# Shaping a minibinder for a GAD-related domain-containing protein

The target is a GAD-related domain-containing protein from Bacillales.

Target sequence: MDKIFDGFSIEASVPEALIIKYKDRVPEEILEAWQNYGFGTLMDGYLKLVNPQEYEEILEESSERYKDSVVLFTTAMGDILIWSDGYVRLLNYRYGIVKTIMSKFKFFFQSLESEKFKSDYLMWKPYQEAVKKTGNTCL

Starting binder: MTDKQYKRFLKEAIKDYFKESGKNPSKKILKAMKIIARISKLMKPFNEKLFEKELIPIFVKNLIQ

Computed backbone of the complex, before any changes:
Amino acid sequence: MDKIFDGFSIEASVPEALIIKYKDRVPEEILEAWQNYGFGTLMDGYLKLVNPQEYEEILEESSERYKDSVVLFTTAMGDILIWSDGYVRLLNYRYGIVKTIMSKFKFFFQSLESEKFKSDYLMWKPYQEAVKKTGNTCL
Amino acid sequence: MTDKQYKRFLKEAIKDYFKESGKNPSKKILKAMKIIARISKLMKPFNEKLFEKELIPIFVKNLIQ
Repeated sequence: MDKIFDGFSIEASVPEALIIKYKDRVPEEILEAWQNYGFGTLMDGYLKLVNPQEYEEILEESSERYKDSVVLFTTAMGDILIWSDGYVRLLNYRYGIVKTIMSKFKFFFQSLESEKFKSDYLMWKPYQEAVKKTGNTCL
Repeated sequence: MTDKQYKRFLKEAIKDYFKESGKNPSKKILKAMKIIARISKLMKPFNEKLFEKELIPIFVKNLIQ
């Protein structure tokens, strides 16, 4: 249904054991994405839907406040998007800040269709600028 | 390949830290560098130039202040 998945590039299917482990710890929309698509990339590689189990140790070591949260995505700018206490939050390790994006997951995938949302909350415009600076033509 | 990216991140971060601060990183700062390096290893790099030119310098600047 969500158009953002039209270009989804699958990296792995999601094992049933992971679905069982996280089923009460993630939004229903994430469970649906895992079942319908798997782990992989969105937005031409900018956003990666990741296996949260791979990030549990790193999150615990890097963020005492959010160590029990579930990592849902990473971005090509090195940020991590987490599900924390009913909120989507961005952990920006470059600046050492946390930005709360929204209080419910319901509209997150739909919001990814908005250039304004991506620029305001997901570092989209800085990413485009950085790609331009480092690959000044085609790569 | 991913181990090579981890080592490159640490080498460049330490070098940039010394350049900006005049000091070698403490054990606490080195731990923070290693955590971010581990994250970059898991993310599968899309662009090594982006990683080196944008991610490392900003991260080092914030570790100093």

All structures and binding effects here are model predictions, not experimental measurements.

## Step 1: Lysine in place of Leu50

The variant with lysine in place of the binder's Leu50 is predicted to bind more weakly than the starting design. Leu50, on the third helix, rests against the target's Tyr127 and Ala130, while the variant finds no reliable pose. This greasy patch probably accommodates a charge poorly, so leucine stays.

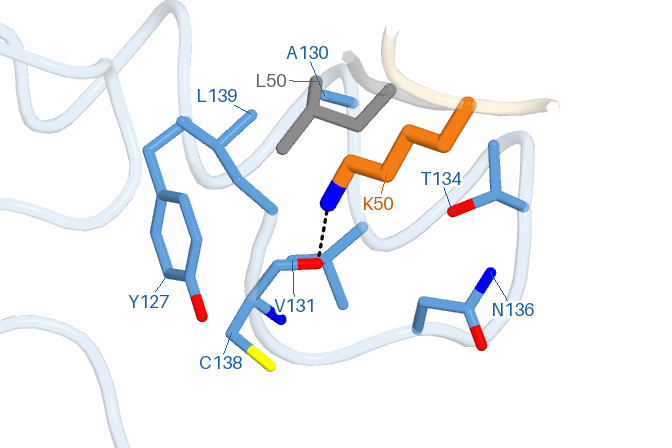
Lysine in place of Leu50 near Tyr127 and Ala130, with the old side chain gray, the new one orange and target residues blue. These views use one predicted model apiece and draw its polar contacts as dashes; only those that persist from model to model count as bonds in the text.

## Step 2: Leucine in place of Ile39

Bottom line on leucine in place of Ile39: improved predicted binding. This second-helix position keeps the target's Ile58 and Tyr93 but trades Ile80 for Tyr55. The binder's Ile35 also reaches Ile58, and its Leu42 backbone hydrogen-bonds to Tyr55. Leucine branches farther from the backbone, which may seat this version of the helix better. It joins the running best.

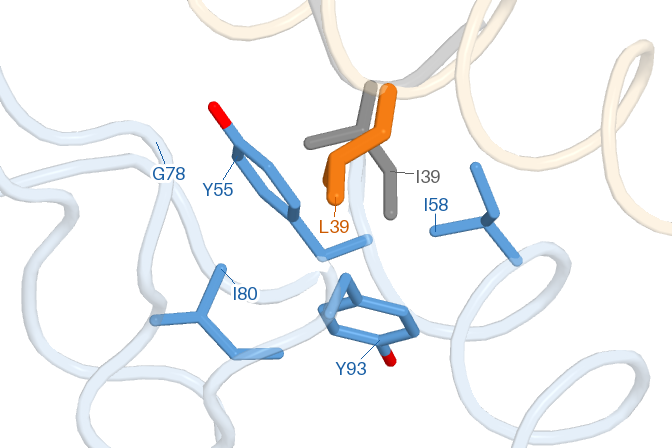
Leucine in place of Ile39, with the target's Tyr55, Ile58, Ile80 and Tyr93.

## Step 3: Histidine in place of Asn62

With histidine in place of Asn62, the binder's modelled hold is tighter. Asparagine, late in the third helix, hydrogen-bonds to the backbone of the target's Arg94 and leans on Tyr95. Histidine packs against and hydrogen-bonds to both, suggesting that a polar ring suits this loop.

The pose shifts too. Among other changes, the binder's Lys31 gains a hydrogen bond to the target's Glu61 backbone, while its Arg38 loses a salt bridge to Glu57. Histidine is carried forward.

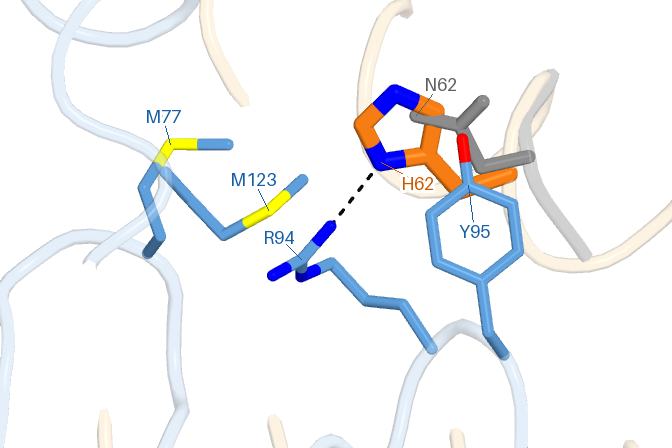
Histidine in place of Asn62 by the target's Arg94 and Tyr95, with the old binder laid onto the new pose.

## Step 4: Threonine, phenylalanine and methionine in place of Ile35, Leu39 and Lys44

With these three substitutions introduced, predicted affinity falls steeply. The binder docks differently: positions 35 and 39 leave the target's Ile58 and Tyr93 for the surface around Ala130. Met44 meets the target's Tyr95, whereas the loop lysine only grazed Glu11 and Lys48. Reshaping two hydrophobic anchors may be responsible, but the effects cannot be separated. None is kept.

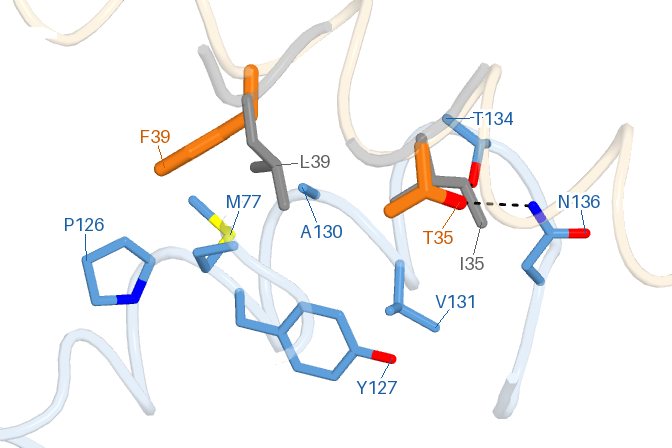
Threonine in place of Ile35 and phenylalanine in place of Leu39 near the target's Met77, Ala130 and Thr134, with the old binder laid onto the new pose.

## Step 5: Serine in place of Leu55

The variant with serine in place of Leu55 is expected to bind much more weakly than the running best. This third-helix leucine only brushes the target's Ala76, Met77, Tyr127 and Ala130. Serine hydrogen-bonds to the Met77 backbone and touches Arg94, but the pose shifts and the binder's Leu39 loses the target's Ile80. Leucine's bulk may help position the helices, and it stays.

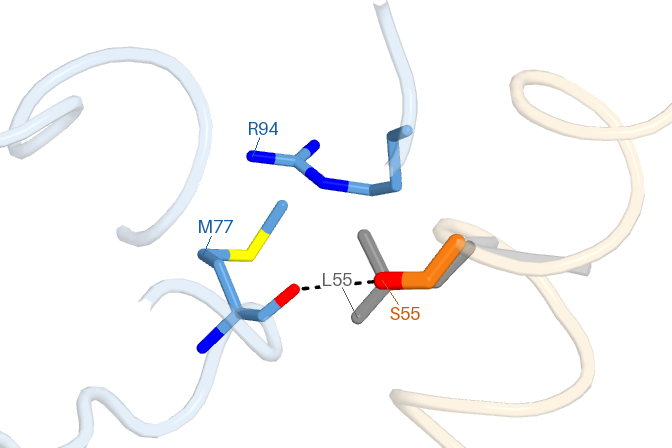
Serine in place of Leu55 by the target's Met77 and Arg94, with the old binder laid onto the new pose.

## Step 6: Lysine in place of Leu42

For lysine in place of Leu42, the prediction is improved binding. Leucine, ending the second helix, lies against the target's Lys48, Tyr55 and Thr74. Lysine packs along Tyr55 and Ile58 and hydrogen-bonds to the target's Glu54 backbone, while its own backbone bonds to Lys48. A long carbon chain with a polar tip plausibly suits this mixed surface. Lysine enters the running best.

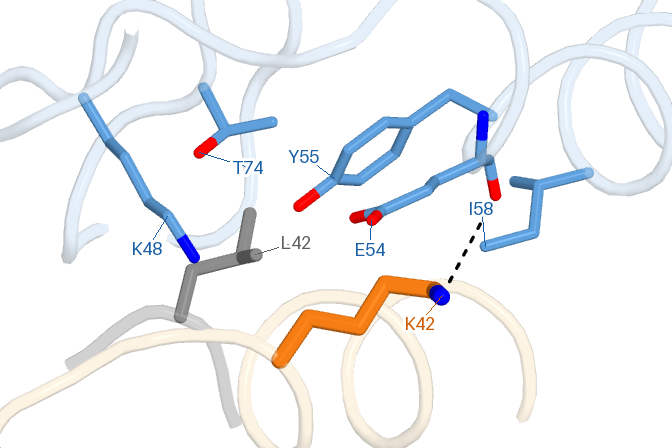
Lysine in place of Leu42, with the target's Lys48, Glu54, Tyr55 and Ile58.

## Step 7: Lysine in place of Phe18

Putting lysine in place of Phe18 makes the computed hold far looser. Neither residue at this first-helix position consistently touches the target, so contacts offer no explanation. The running best is unchanged.

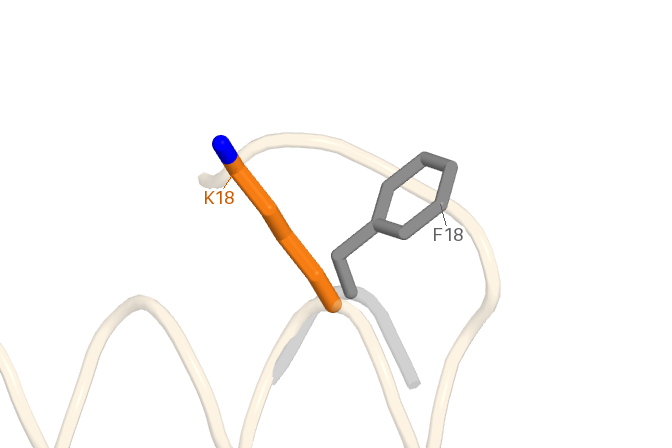
Lysine in place of Phe18, with the old binder laid onto the new pose and no target residue close enough to draw.

## Step 8: Leucine in place of Ala37

With leucine in place of Ala37, predicted affinity drops sharply. The second-helix alanine has no lasting target contact, yet the variant cannot be docked reliably. Extra bulk might disturb the binder's own packing in this sequence. Alanine stays.

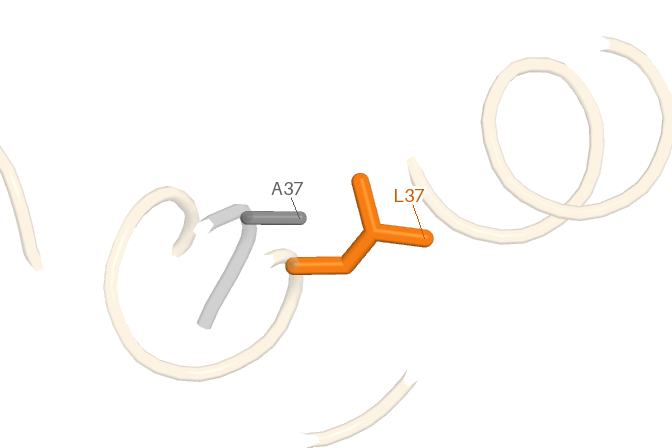
Leucine in place of Ala37, with no target residue close enough to draw.

## Step 9: Histidine in place of Phe59

Predicted binding with histidine in place of Phe59 is weaker than that of the running best. Both rings reach from the third helix to the target's Met77 and Arg94. The more polar histidine is probably a poorer partner for methionine and arginine's carbon chain, and it is dropped.

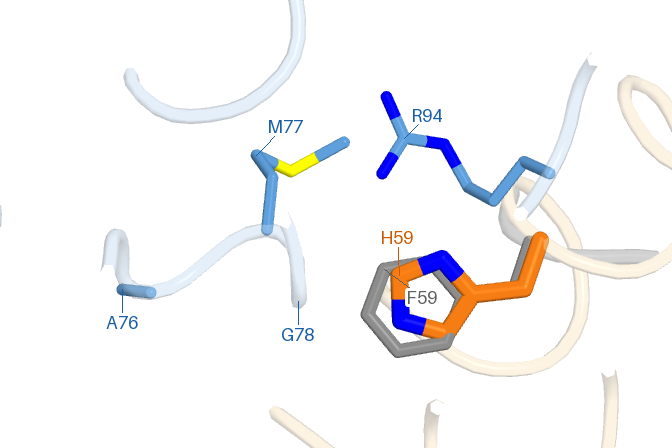
Histidine in place of Phe59, with the target's Met77 and Arg94.

## Step 10: Valine in place of Phe59

Bottom line on valine in place of Phe59: much poorer predicted binding. Valine keeps the target's Arg94 but loses Met77. The binder's Ile58 picks up Met77 and Pro126, while its Leu50 loses Tyr127. Alongside the histidine result, this suggests that the site wants both size and hydrophobicity. Phenylalanine remains.

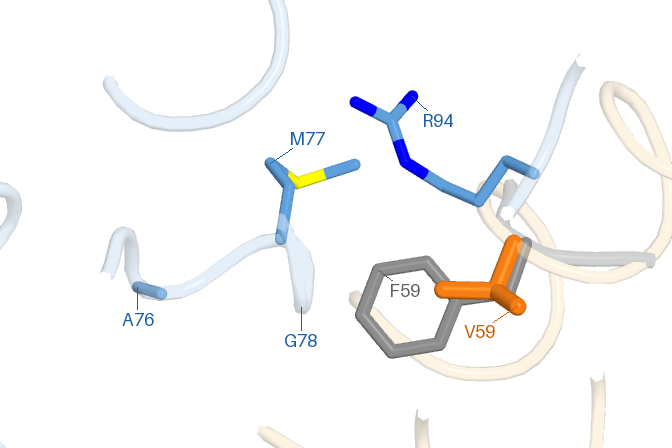
Valine in place of Phe59, with the target's Met77 and Arg94.

## Step 11: Lysine, leucine and isoleucine in place of Phe18, Ala37 and Leu39

These three substitutions together tighten the modelled hold. Lys18 and Leu37 make no consistent target contact. The restored Ile39 keeps the target's Ile80 and Tyr93, exchanging Tyr55 and Ile58 for Thr74 and Gly78, and the binder's Leu55 settles against Tyr127.

Lys18 and Leu37 each did badly alone, and leucine earlier beat isoleucine at 39. The substitutions seem to depend on their surroundings, perhaps through repacking within the binder, so none earns individual credit. All three are carried forward.

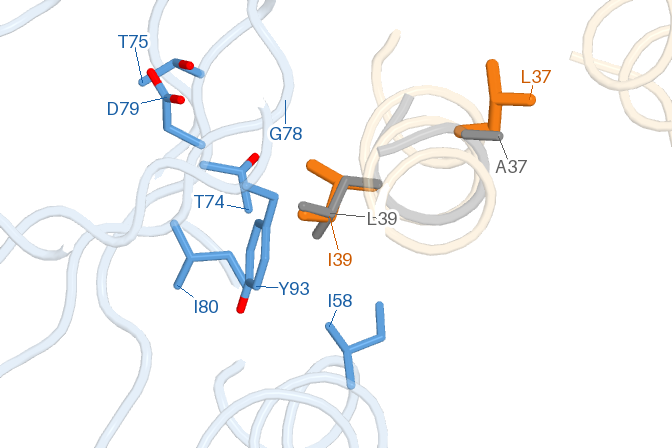
Isoleucine in place of Leu39 and leucine in place of Ala37, with the target's Thr74, Gly78, Ile80 and Tyr93.

## Step 12: Methionine, arginine and alanine in place of Ile36, Asn47 and Leu55

With this trio introduced, expected affinity falls a long way. Beforehand, Ile36 sits against the target's Tyr93 and Arg94, the loop residue Asn47 skims Asn136, and Leu55 meets Tyr127. Afterward, no dependable pose emerges. Shrinking Leu55 is a suspect, given the serine result, but is not isolated here. All three are discarded.

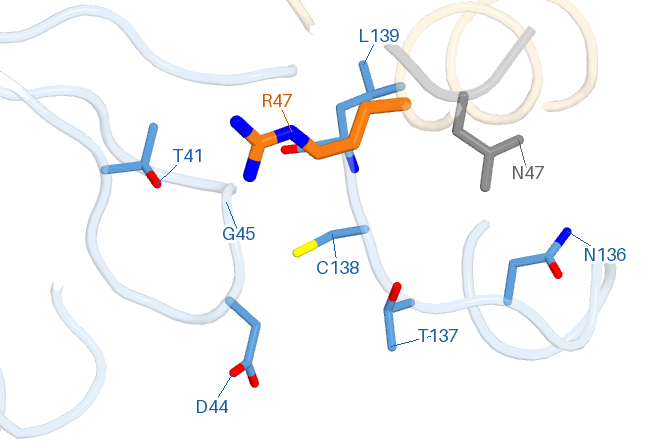
Arginine in place of Asn47 near the target's Asn136, with the variant laid onto the earlier design's pose.

## Step 13: Isoleucine in place of Arg38

The variant with isoleucine in place of Arg38 is predicted to bind on par with the running best. It preserves the second helix's contact with the target's Ile58 but gives up a salt bridge to Glu61. That charge pair may add little, or hydrophobic packing may compensate. Arginine stays.

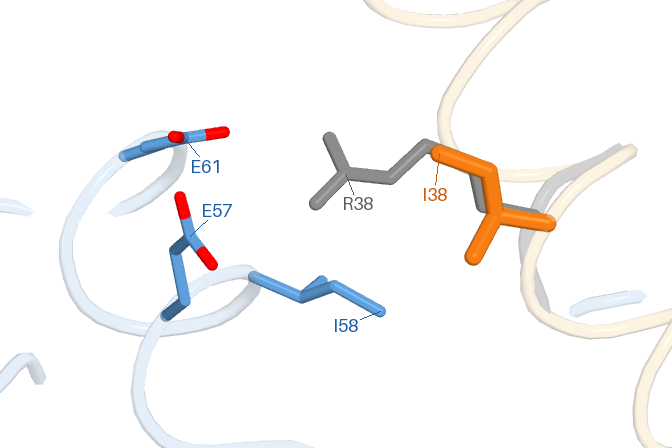
Isoleucine in place of Arg38, with the target's Ile58 and Glu61.

## Step 14: Tyrosine in place of Ala32

Tyrosine in place of Ala32 leaves predicted binding essentially unaffected. The second-helix alanine hardly reaches the target's Tyr93, whereas tyrosine lies against Tyr93 and Gly96. The binder's Leu63 also gains a backbone hydrogen bond with Arg94. These added contacts bring no clear benefit, and alanine is retained.

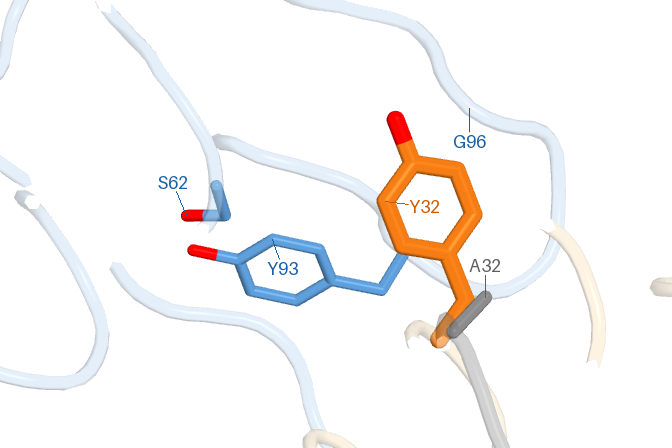
Tyrosine in place of Ala32, with the target's Tyr93 and Gly96.

## Step 15: Aspartate in place of Asn47

With aspartate in place of Asn47, the computed hold is about as tight as before. The loop loses only a glancing contact with the target's Asn136, which probably contributes little. Asparagine stays.

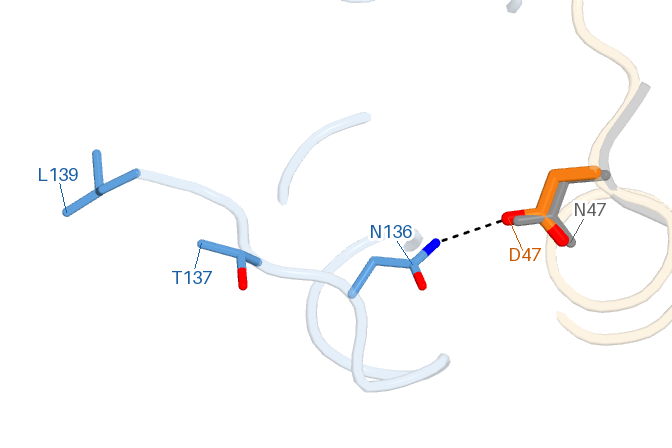
Aspartate in place of Asn47, near the target's Asn136.

## Step 16: Glutamate in place of Leu55

Introducing glutamate in place of Leu55 greatly lowers predicted affinity. Leucine rests on the target's Tyr127, while the variant has no trustworthy pose. As with serine, a polar group seems ill suited to these largely nonpolar surroundings. Leucine is kept.

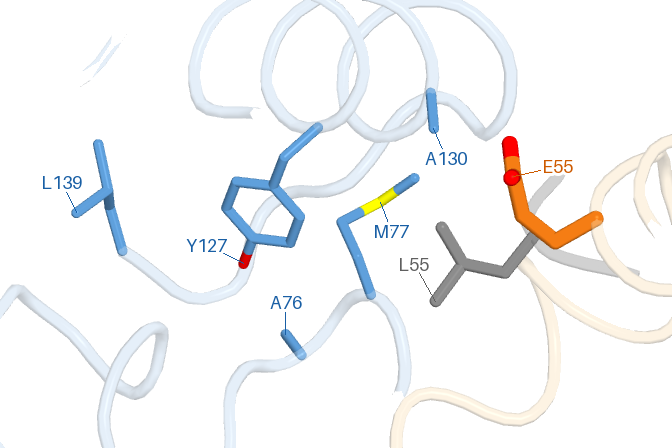
Glutamate in place of Leu55, with the target's Met77, Tyr127 and Ala130.

## Step 17: Glutamate in place of Pro45

Modelled binding with glutamate in place of Pro45 is weaker than that of the running best. Proline makes no regular target contact, and glutamate just grazes the target's Ser9. The binder's Lys44 gains Glu11, but its Met43 loses Thr75. Proline may hold this loop in a useful shape, and it stays.

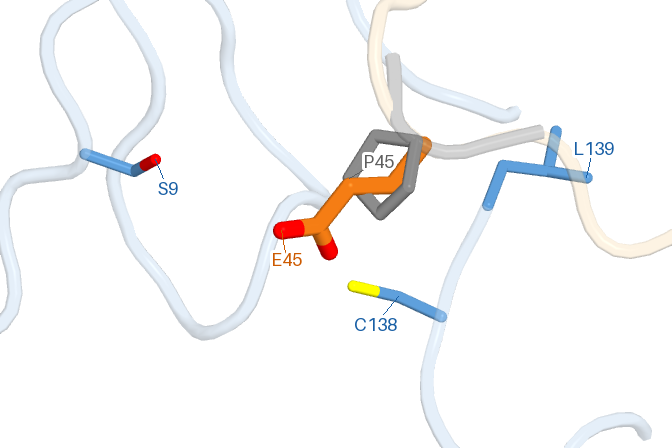
Glutamate in place of Pro45, near the target's Ser9.

## The best design

The overall best comes from step 11. It carries Lys18, Leu37, Lys42 and His62, with position 39 back at isoleucine. Its interface is confidently modelled, and its predicted binding is far stronger than the starting design's.

Final binder: MTDKQYKRFLKEAIKDYKKESGKNPSKKILKAMKIILRISKKMKPFNEKLFEKELIPIFVKHLIQ

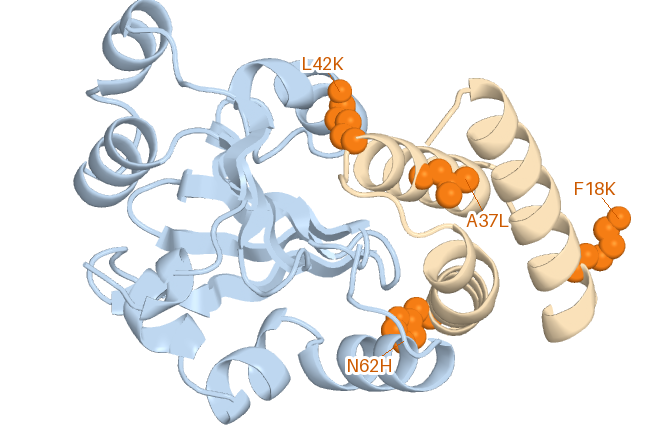
The final complex, with the target pale blue, the binder pale orange and side chains that differ from the start as orange spheres.

## What this target wants

On the binder's second helix, the predictions favor aliphatic side chains at 35, 36 and 39, gathered around the target's Tyr93. Whether leucine or isoleucine suits 39 appears to depend on the surrounding sequence. Lysine is preferred to leucine at 42, against the target's Tyr55.

On the third helix, they favor leucines at 50 and 55 against the target's Tyr127, a large hydrophobic ring at 59 against Met77 and Arg94, and histidine at 62 to pack and hydrogen-bond with Arg94 and Tyr95.

They argue against charge at 50, small polar or acidic residues at 55, smaller or more polar residues at 59, and glutamate in place of Pro45. Positions 32, 38 and 47 tolerate the single substitutions tried. Lys18 and Leu37 are favored only as a package with Ile39, so even residues away from the target need judging in combination.